Target: RlpA-like protein double-psi beta-barrel domain-containing protein, from Meloidogyne.
Target sequence: MSNIFPLLAIFLYSSLIYGWKVNQSFRGCFTYYDTPGIGACGKQINPQREMLVAISASQWTSANPNADPICKNICVKVDYKGKSITVPVKDKCPGCNSTHIDLSKPAFAKLADLGKGHLCGATIKYIKC
Starting binder, the first running best: VNPFDGLSPEEREERKRAFRAQLEKIAQRMARLMASDDPPSEDERQRIRREYRRTEFKLRLLD

The predicted pose of the binder on its target:
Amino acid sequence: MSNIFPLLAIFLYSSLIYGWKVNQSFRGCFTYYDTPGIGACGKQINPQREMLVAISASQWTSANPNADPICKNICVKVDYKGKSITVPVKDKCPGCNSTHIDLSKPAFAKLADLGKGHLCGATIKYIKC
Amino acid sequence: VNPFDGLSPEEREERKRAFRAQLEKIAQRMARLMASDDPPSEDERQRIRREYRRTEFKLRLLD
């Protein structure tokens, strides 16, 4: 009897803390990339010209990435040294840990000089677009 | 033109498994490099990102 309750709580708890949550902020690092193609959310993207973000593969839960909840009108707000952007999630970042985001080139350029390449200390938050 | 159009269903599944394994290896390599004391340069990150994208495209052609 008692073992059933702890197992259920662990299972529910793991589901509730797994991945991203709307309006939850975290500290993280950001990079940029410029490779066009069909993004993980199923649409053609060009990170050289469009405002968008690629999110760690660890935040994806669906077997069909195009249908993942993170693709459904989810944006990321990034605050860095007094600058702020909000960009839509359109792609998966295969080498990112859970607190690392990979911005499109113009999105990164709004926050810092492109020559910096890799910066930490941003406040990052998932929001509804 | 789809270079995989002539494959049997069994051959298509074999190729899908191979490309999924390759994607996993590329992703693990990038994650290890990013976590190391000497992380990759911008140019190296972009090269690995392009390799991942090309392999991902091949997998889409098998769908």
């Amino acid at each position: 009897m008692s073992n059933i309750f702890p197992l259920l709580a662990i299972f529910l708890y793991s589901s509730l803390i797994y991945g991203w949550k709307v309006n939850q902020s975290f500290r993280g690092c950001f990079t940029y990339y410029d490779t066009p193609g069909i993004g993980a959310c199923g649409k053609q993207i060009n990170p050289q010209r469009e405002m968008l973000v690629a999110i760690s593969a660890s935040q994806w839960t669906s077997a069909n990435p195009n249908a993942d909840p993170i693709c459904k009108n989810i944006c990321v707000k990034v605050d860095y040294k007094g600058k702020s952007i909000t960009v839509p999630v359109k792609d998966k970042c295969p080498g990112c840990n859970s607190t690392h985001i990979d911005l499109s080139k113009p999105a990164f350029a709004k926050l810092a000089d492109l020559g910096k390449g890799h910066l930490c200390g941003a406040t990052i938050k998932y929001i509804k677009c | 033109v789809n270079p995989f159009d002539g494959l049997s269903p069994e051959e298509r599944e074999e190729r899908k498994r191979a490309f999924r394994a390759q994607l996993e290896k590329i992703a693990q390599r990038m994650a290890r490099l990013m976590a190391s004391d000497d992380p990759p340069s911008e140019d190296e990150r972009q090269r690995i990102r392009r390799e991942y994208r090309r392999t991902e495209f091949k997998l889409r052609l098998l769908d």
The structures here are computed models, and every effect on binding is read from a computed interface score; nothing was measured in a laboratory.

If we swap in the design with Ala27 to Leu on helix 1 and Arg53 to Thr on helix 2, does the binder hold onto the target any differently than the running best?

Prediction: Yes, it loses some hold, so the starting design stays the running best. There, the binder's Ala27 packs against the target's Pro94, while Arg53 packs on Thr35, hydrogen-bonds to the backbone of Ile38 and forms a salt bridge with Asp91. The new design's modelled pose is too uncertain to show what replaces these contacts. Threonine is short and uncharged, so losing the salt bridge may contribute, but the two edits are not separated.

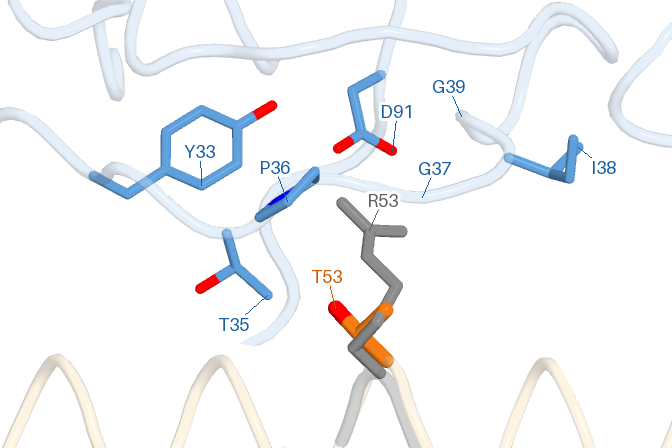
Arg53 to Thr, laid onto the earlier design's pose, near target residues Thr35, Ile38 and Asp91; the old side chain is gray, the new one orange and the target's residues blue. These views use one predicted model apiece and draw its polar contacts as dashes; the text goes by what most predictions agree on, which may be fewer bonds.

What is the expected affinity change for the design with Met34 to Val on helix 1 and Arg50 to Tyr on helix 2?

Prediction: A decrease, and the running best is unchanged. Neither original side chain does much at the interface: Met34 only grazes the target's Gly95, His100 and His118, and Arg50 only grazes Thr35. With no reliable pose for the new design, the contacts do not explain the drop. Valine is smaller than methionine and tyrosine lacks arginine's charge, but which change matters is unknown.

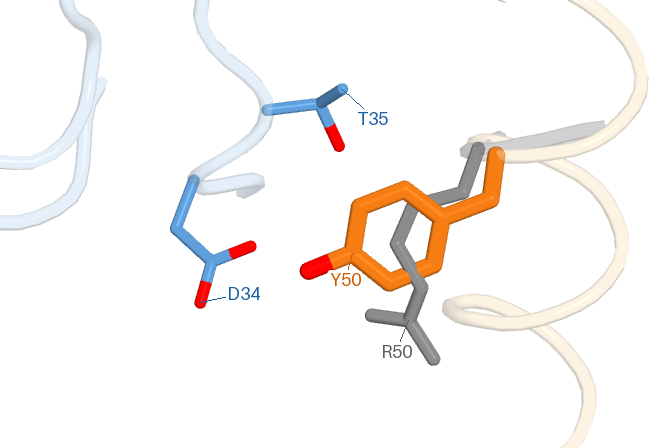
Arg50 to Tyr, laid onto the earlier design's pose, with target residues Asp34 and Thr35.

Is the interaction with the target likely to be reinforced by Arg49 to Phe, a single edit on helix 2?

Prediction: No, likely undermined, and the running best stays. Arg49 packs on the target's Tyr33 and Pro94 and forms a salt bridge with Asp102. Phenylalanine could still offer a greasy surface, but it has no charge to pair with an aspartate, which is a plausible reason for the loss. The model gives no dependable view of the new contacts.

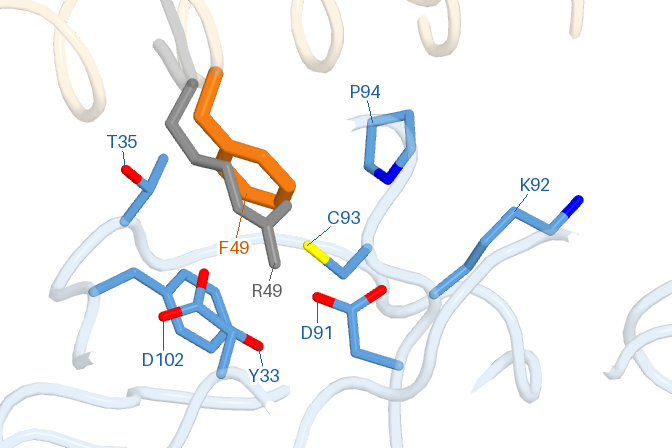
Arg49 to Phe, with target residues Tyr33, Pro94 and Asp102 among those drawn.

Gain, loss or no change from Asp5 to Ala, in a loop, together with Phe57 to Glu on helix 2?

Prediction: Gain. This design becomes the running best, carrying both edits forward. Neither position has a steady contact with the target before or after, so the interface does not explain the improvement. One possibility is that glutamate suits a water-facing spot better than phenylalanine does, but the pair was tried together and the credit cannot be divided.

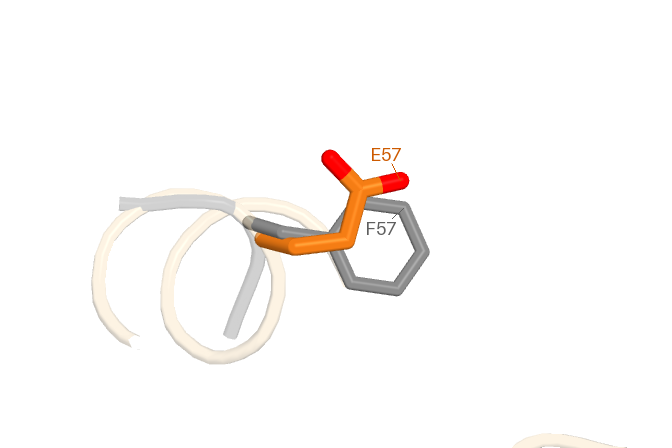
Phe57 to Glu on the binder, with no target residue close enough to be drawn.

If we swap in the design with Gln46 to Lys and Arg53 to Asn, both on helix 2, does the binder hold on any differently?

Prediction: Yes, it loses much of its hold, and the running best remains. In that design, Gln46 hydrogen-bonds to the backbone of the target's Tyr32 and packs on Tyr33. Arg53 hydrogen-bonds to the backbone of Thr35, Pro36 and Ile38, packs on Thr35 and pairs with Asp91. The replacements' contacts cannot be read with confidence. Asparagine is polar but neutral, so it cannot keep the salt bridge; how much the lysine adds to the loss is unclear.

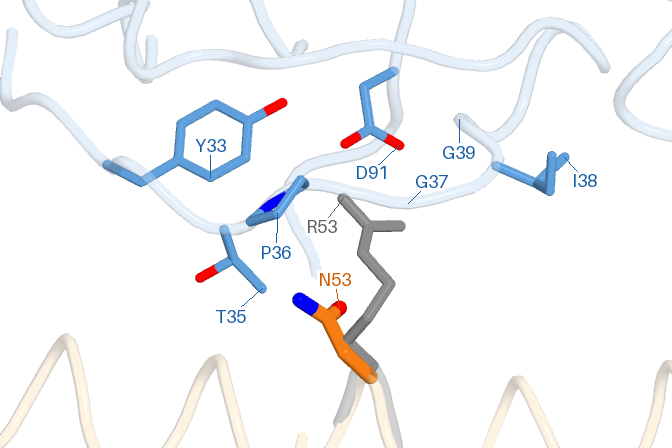
Arg53 to Asn, laid onto the earlier design's pose, near target residues Thr35, Pro36, Ile38 and Asp91.

What is the expected affinity change for Glu42 to His, a single edit on helix 2?

Prediction: A large increase, and this design becomes the running best. Glu42 packs on the target's Tyr32 and hydrogen-bonds to it; His42 keeps the packing without that hydrogen bond. Elsewhere, the binder's Met34 now packs on His100. Histidine's aromatic ring may suit the tyrosine better than a charged, flexible glutamate does, though the listed contacts alone hardly account for so large a gain.

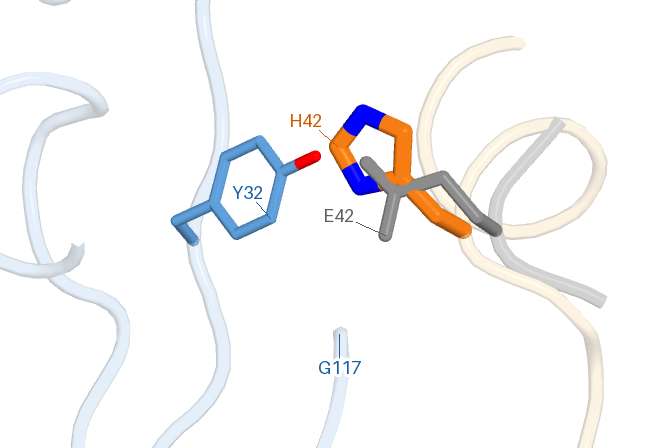
Glu42 to His, with target residues Tyr32 and Gly117.

Is the interaction likely to be reinforced by Arg45 to Phe, again a single edit on helix 2?

Prediction: No, likely badly undermined, so the running best is kept. Arg45 packs on the target's Thr31 and hydrogen-bonds to the backbone of Gly117. Phe45 packs on Asp102 instead. His42 gains a hydrogen bond to Tyr32 and packing on Gly117, but Gln46 loses its hydrogen bonds to the backbone of Tyr32 and Asp34, and Arg49 loses its salt bridge with Asp91. A greasy ring beside a charged aspartate is probably a poor exchange for arginine's polar contact.

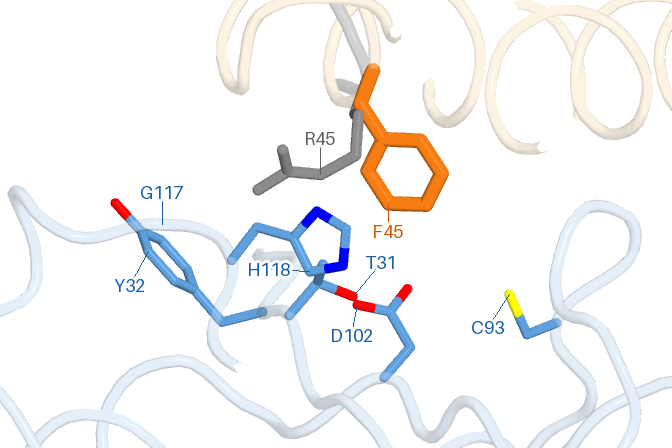
Arg45 to Phe, with target residues Thr31, Asp102 and Gly117 among those drawn.

Gain, loss or no change from Met30 to Leu on helix 1 with Arg45 to Asp on helix 2?

Prediction: Loss, and a large one; the running best stands. Leu30 still packs on the target's Gly95, as Met30 does. Asp45, however, has no steady contact in place of arginine's packing on Thr31 and hydrogen bond to the backbone of Gly117. Arg49 also loses its salt bridge with Asp91, its hydrogen bond to the backbone of Lys92 and its packing on Pro94. The shorter, oppositely charged side chain at 45 is the likelier culprit, though the edits came as a pair.

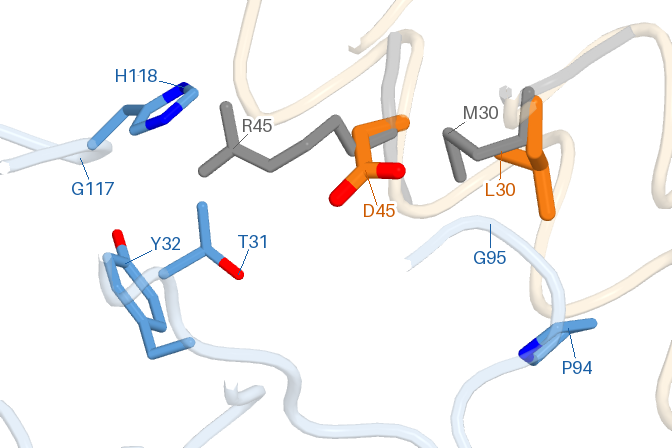
Arg45 to Asp and Met30 to Leu, with target residues Thr31, Gly95 and Gly117 among those drawn.

If we swap in the design with Ala31 to Asn on helix 1 and Arg53 to Val on helix 2, is the hold on the target any different?

Prediction: Yes, it weakens, and the running best is retained. Ala31 merely grazes the target's Gly95, whereas Asn31 packs on it and hydrogen-bonds to the backbone of Pro94. Val53 keeps only the packing on Thr35, giving up the salt bridge with Asp91 and the hydrogen bonds to the backbone of Thr35, Pro36 and Ile38. Tyr52 gains packing on Lys92, while Arg49 loses its packing on Pro94. Valine's lack of charge and polarity may outweigh the new contacts.

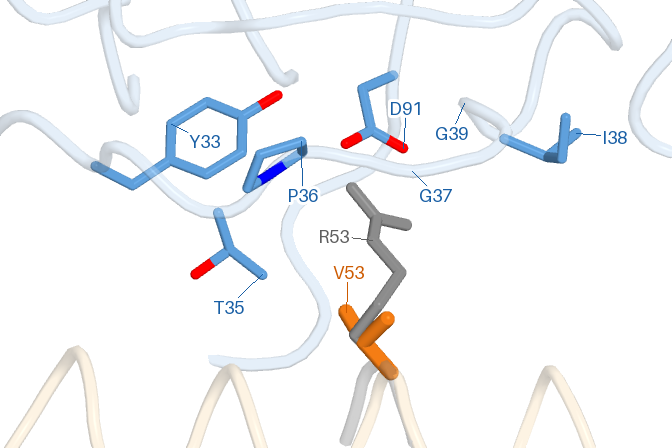
Arg53 to Val, with target residues Thr35, Ile38 and Asp91 among those drawn.

What is the expected affinity change for the design with Met30 to Phe and Ala31 to Leu, neighbors on helix 1?

Prediction: An increase, and both edits enter the new running best. Met30 packs on the target's Gly95; Phe30 packs on Gly95 and Pro94. Ala31 only grazes Gly95, but Leu31 packs on Gly95 and Cys96. Met34 loses its packing on His100. The larger hydrophobic side chains probably cover this loop more fully, although the trial does not show which one matters more.

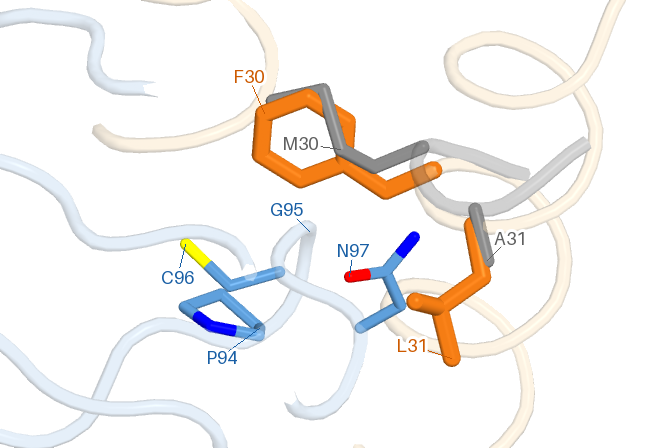
Ala31 to Leu and Met30 to Phe, with target residues Pro94, Gly95, Cys96 and Asn97.

Is the interaction likely to be reinforced by Gln28 to Ala on helix 1 together with Asp63 to Asn in the loop at the chain's end?

Prediction: No, likely left about as it is, and the running best is not replaced. None of the old or new side chains makes a steady contact with the target. That fits the flat result, though it cannot rule out small effects that cancel.

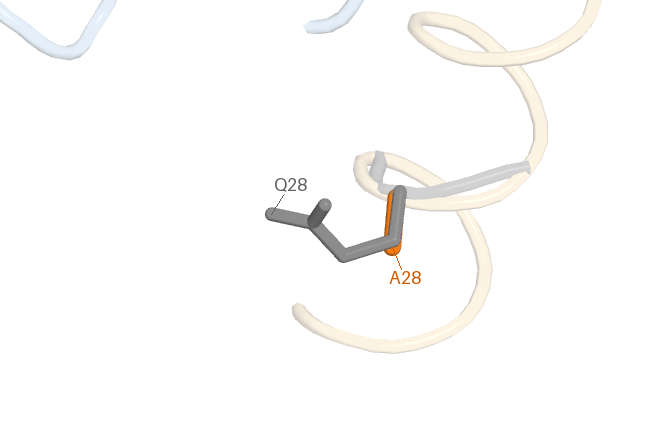
Gln28 to Ala on the binder, with no target residue close enough to be drawn.

Gain, loss or no change from Gln46 to Glu and Arg60 to Phe, both on helix 2?

Prediction: Loss, with no change to the running best. Gln46 packs on the target's Tyr33 and hydrogen-bonds to the backbone of Tyr32 and Asp34. Glu46 packs on Tyr33 and Asp34, and hydrogen-bonds to Thr35 and to the backbone of Asp34 and Thr35. Arg60 packs on Ile38, but Phe60 has no steady contact. Despite its hydrogen bonds, Glu46 puts a negative charge close to Asp34, a likely penalty; the lost contact at 60 may also count.

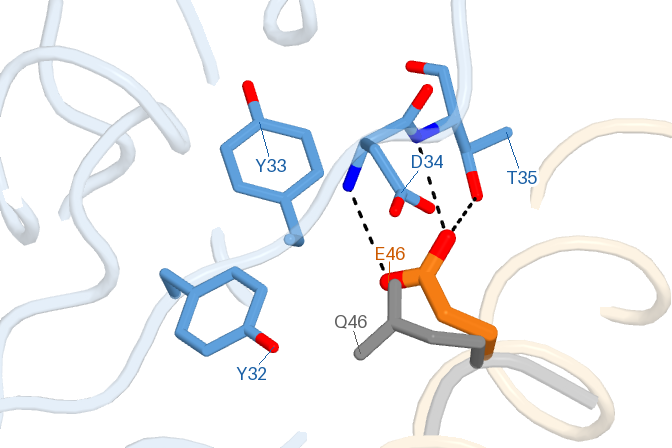
Gln46 to Glu, with target residues Tyr32, Tyr33, Asp34 and Thr35.

If we swap in the design with Arg45 to Leu and Arg60 to His, both on helix 2, does the binder hold on any differently?

Prediction: Yes, it holds on far less well, and the running best stays. Leu45 drops arginine's contacts with the target's Thr31 and Gly117, and His60 drops the packing on Ile38. Gln46 trades its hydrogen bonds to the backbone of Tyr32 and Asp34 for one to Asp34's side chain. Arg49 gains a hydrogen bond to the backbone of Tyr32, while Leu31 loses Cys96. Leucine cannot replace arginine's polar contact, which may explain part of the loss.

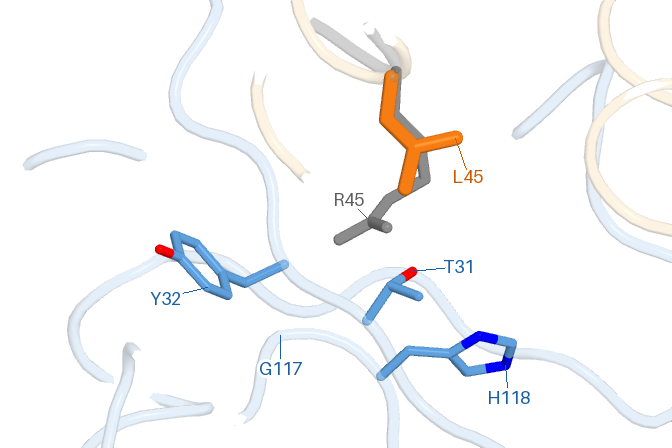
Arg45 to Leu, with target residues Thr31 and Gly117 among those drawn.

What is the expected affinity change for the design with Phe30 to Glu and Met34 to Lys, both on helix 1?

Prediction: A large decrease, so the running best holds its place. Phe30 packs on the target's Pro94 and Gly95; Glu30 reaches only Gly95. Lys34 turns a grazing contact into packing on Gly95 and His100, plus a hydrogen bond to the backbone of Gly95. Leu31 gains packing on Asn97, but Arg49 loses Pro94 and Arg53 loses its hydrogen bond to the backbone of Pro36. Replacing a large aromatic side chain with a charged one probably costs hydrophobic cover.

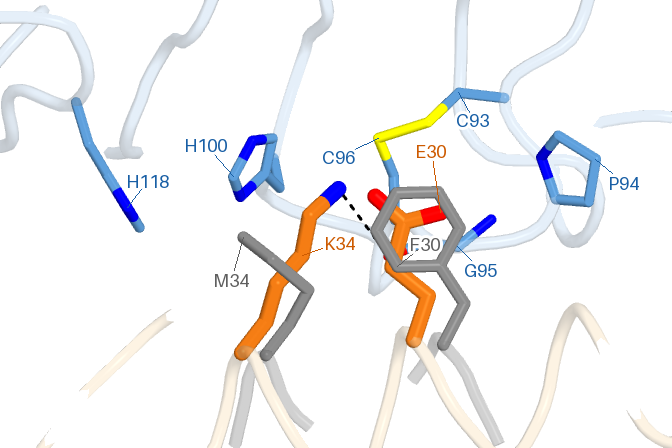
Met34 to Lys and Phe30 to Glu, with target residues Pro94, Gly95 and His100 among those drawn.

Is the interaction likely to be reinforced by Arg45 to Gln and Arg49 to Trp, both on helix 2?

Prediction: No, likely undermined, and the running best carries on. Gln45 only grazes the target's Thr31 and loses the hydrogen bond to the backbone of Gly117. Arg49 packs on Tyr33 and Pro94, pairs with Asp91 and Asp102, and hydrogen-bonds to the backbone of Lys92. Trp49 packs on Tyr33, Thr35, Cys93 and Pro94 and hydrogen-bonds to Asp102. The broader packing comes without a positive charge, which may be part of the cost.

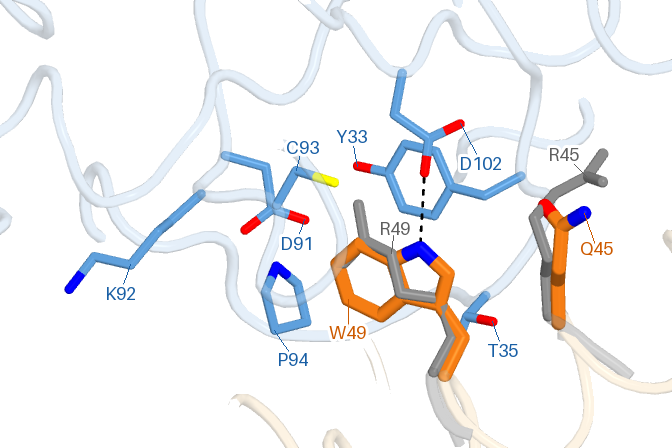
Arg49 to Trp and Arg45 to Gln, with target residues Tyr33, Pro94 and Asp102 among those drawn.

Gain, loss or no change from Met34 to Asp on helix 1 with Arg49 to Trp on helix 2?

Prediction: No change to speak of, and the running best is kept. Asp34 packs on the target's Gly95 and hydrogen-bonds to Asn97, its backbone and His100. Trp49 packs on Tyr33, Cys93 and Pro94 and hydrogen-bonds to Asp102, without arginine's salt bridges. Arg45 now pairs with Asp102 and hydrogen-bonds to the backbone of Gly95 rather than Gly117, and the binder's Pro39 packs on His118. These new polar contacts may offset what Arg49 gave up.

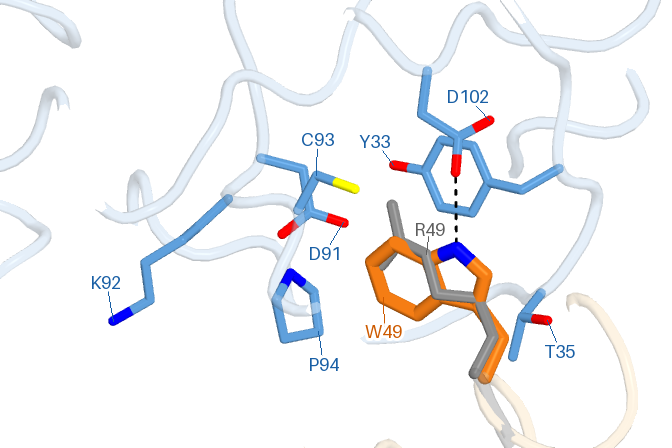
Arg49 to Trp, with target residues Tyr33, Cys93, Pro94 and Asp102 among those drawn.

The overall best is therefore the design that joined Phe30 and Leu31 to the earlier Ala5, Glu57 and His42. It is predicted to bind far better than the starting design.
Best design: VNPFAGLSPEEREERKRAFRAQLEKIAQRFLRLMASDDPPSHDERQRIRREYRRTEEKLRLLD

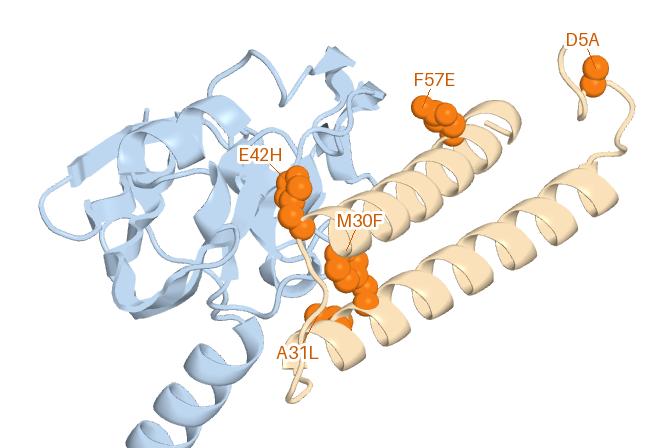
The whole final complex, with the target pale blue, the binder pale orange and the side chains that differ from the start as orange spheres.

What does this target want from a binder? The predictions favor arginine at 45, where it meets Thr31 and Gly117: phenylalanine alone is far worse, and aspartate, leucine and glutamine all sit in losing pairs. They also favor arginine at 53, facing Asp91 and the backbone of Thr35, Pro36 and Ile38; threonine, asparagine and valine all lose, though always beside another edit. Arg49 is useful against Asp91 and Asp102, but less strictly required: phenylalanine loses, while tryptophan breaks even when paired with Asp34.

At 30 and 31, large hydrophobic side chains are favored over the Pro94 to Cys96 loop, with the credit shared between them. At 42, histidine against Tyr32 is the clearest single gain. Glutamine at 46 is the safer choice, since lysine and glutamate both appear in losing pairs, and Arg60 may help through Ile38. The main things to avoid are removing the arginines that face the aspartates and adding negative charge near Asp34. Finally, the gain from Ala5 and Glu57, far from any steady contact, is a reminder that the interface does not explain everything.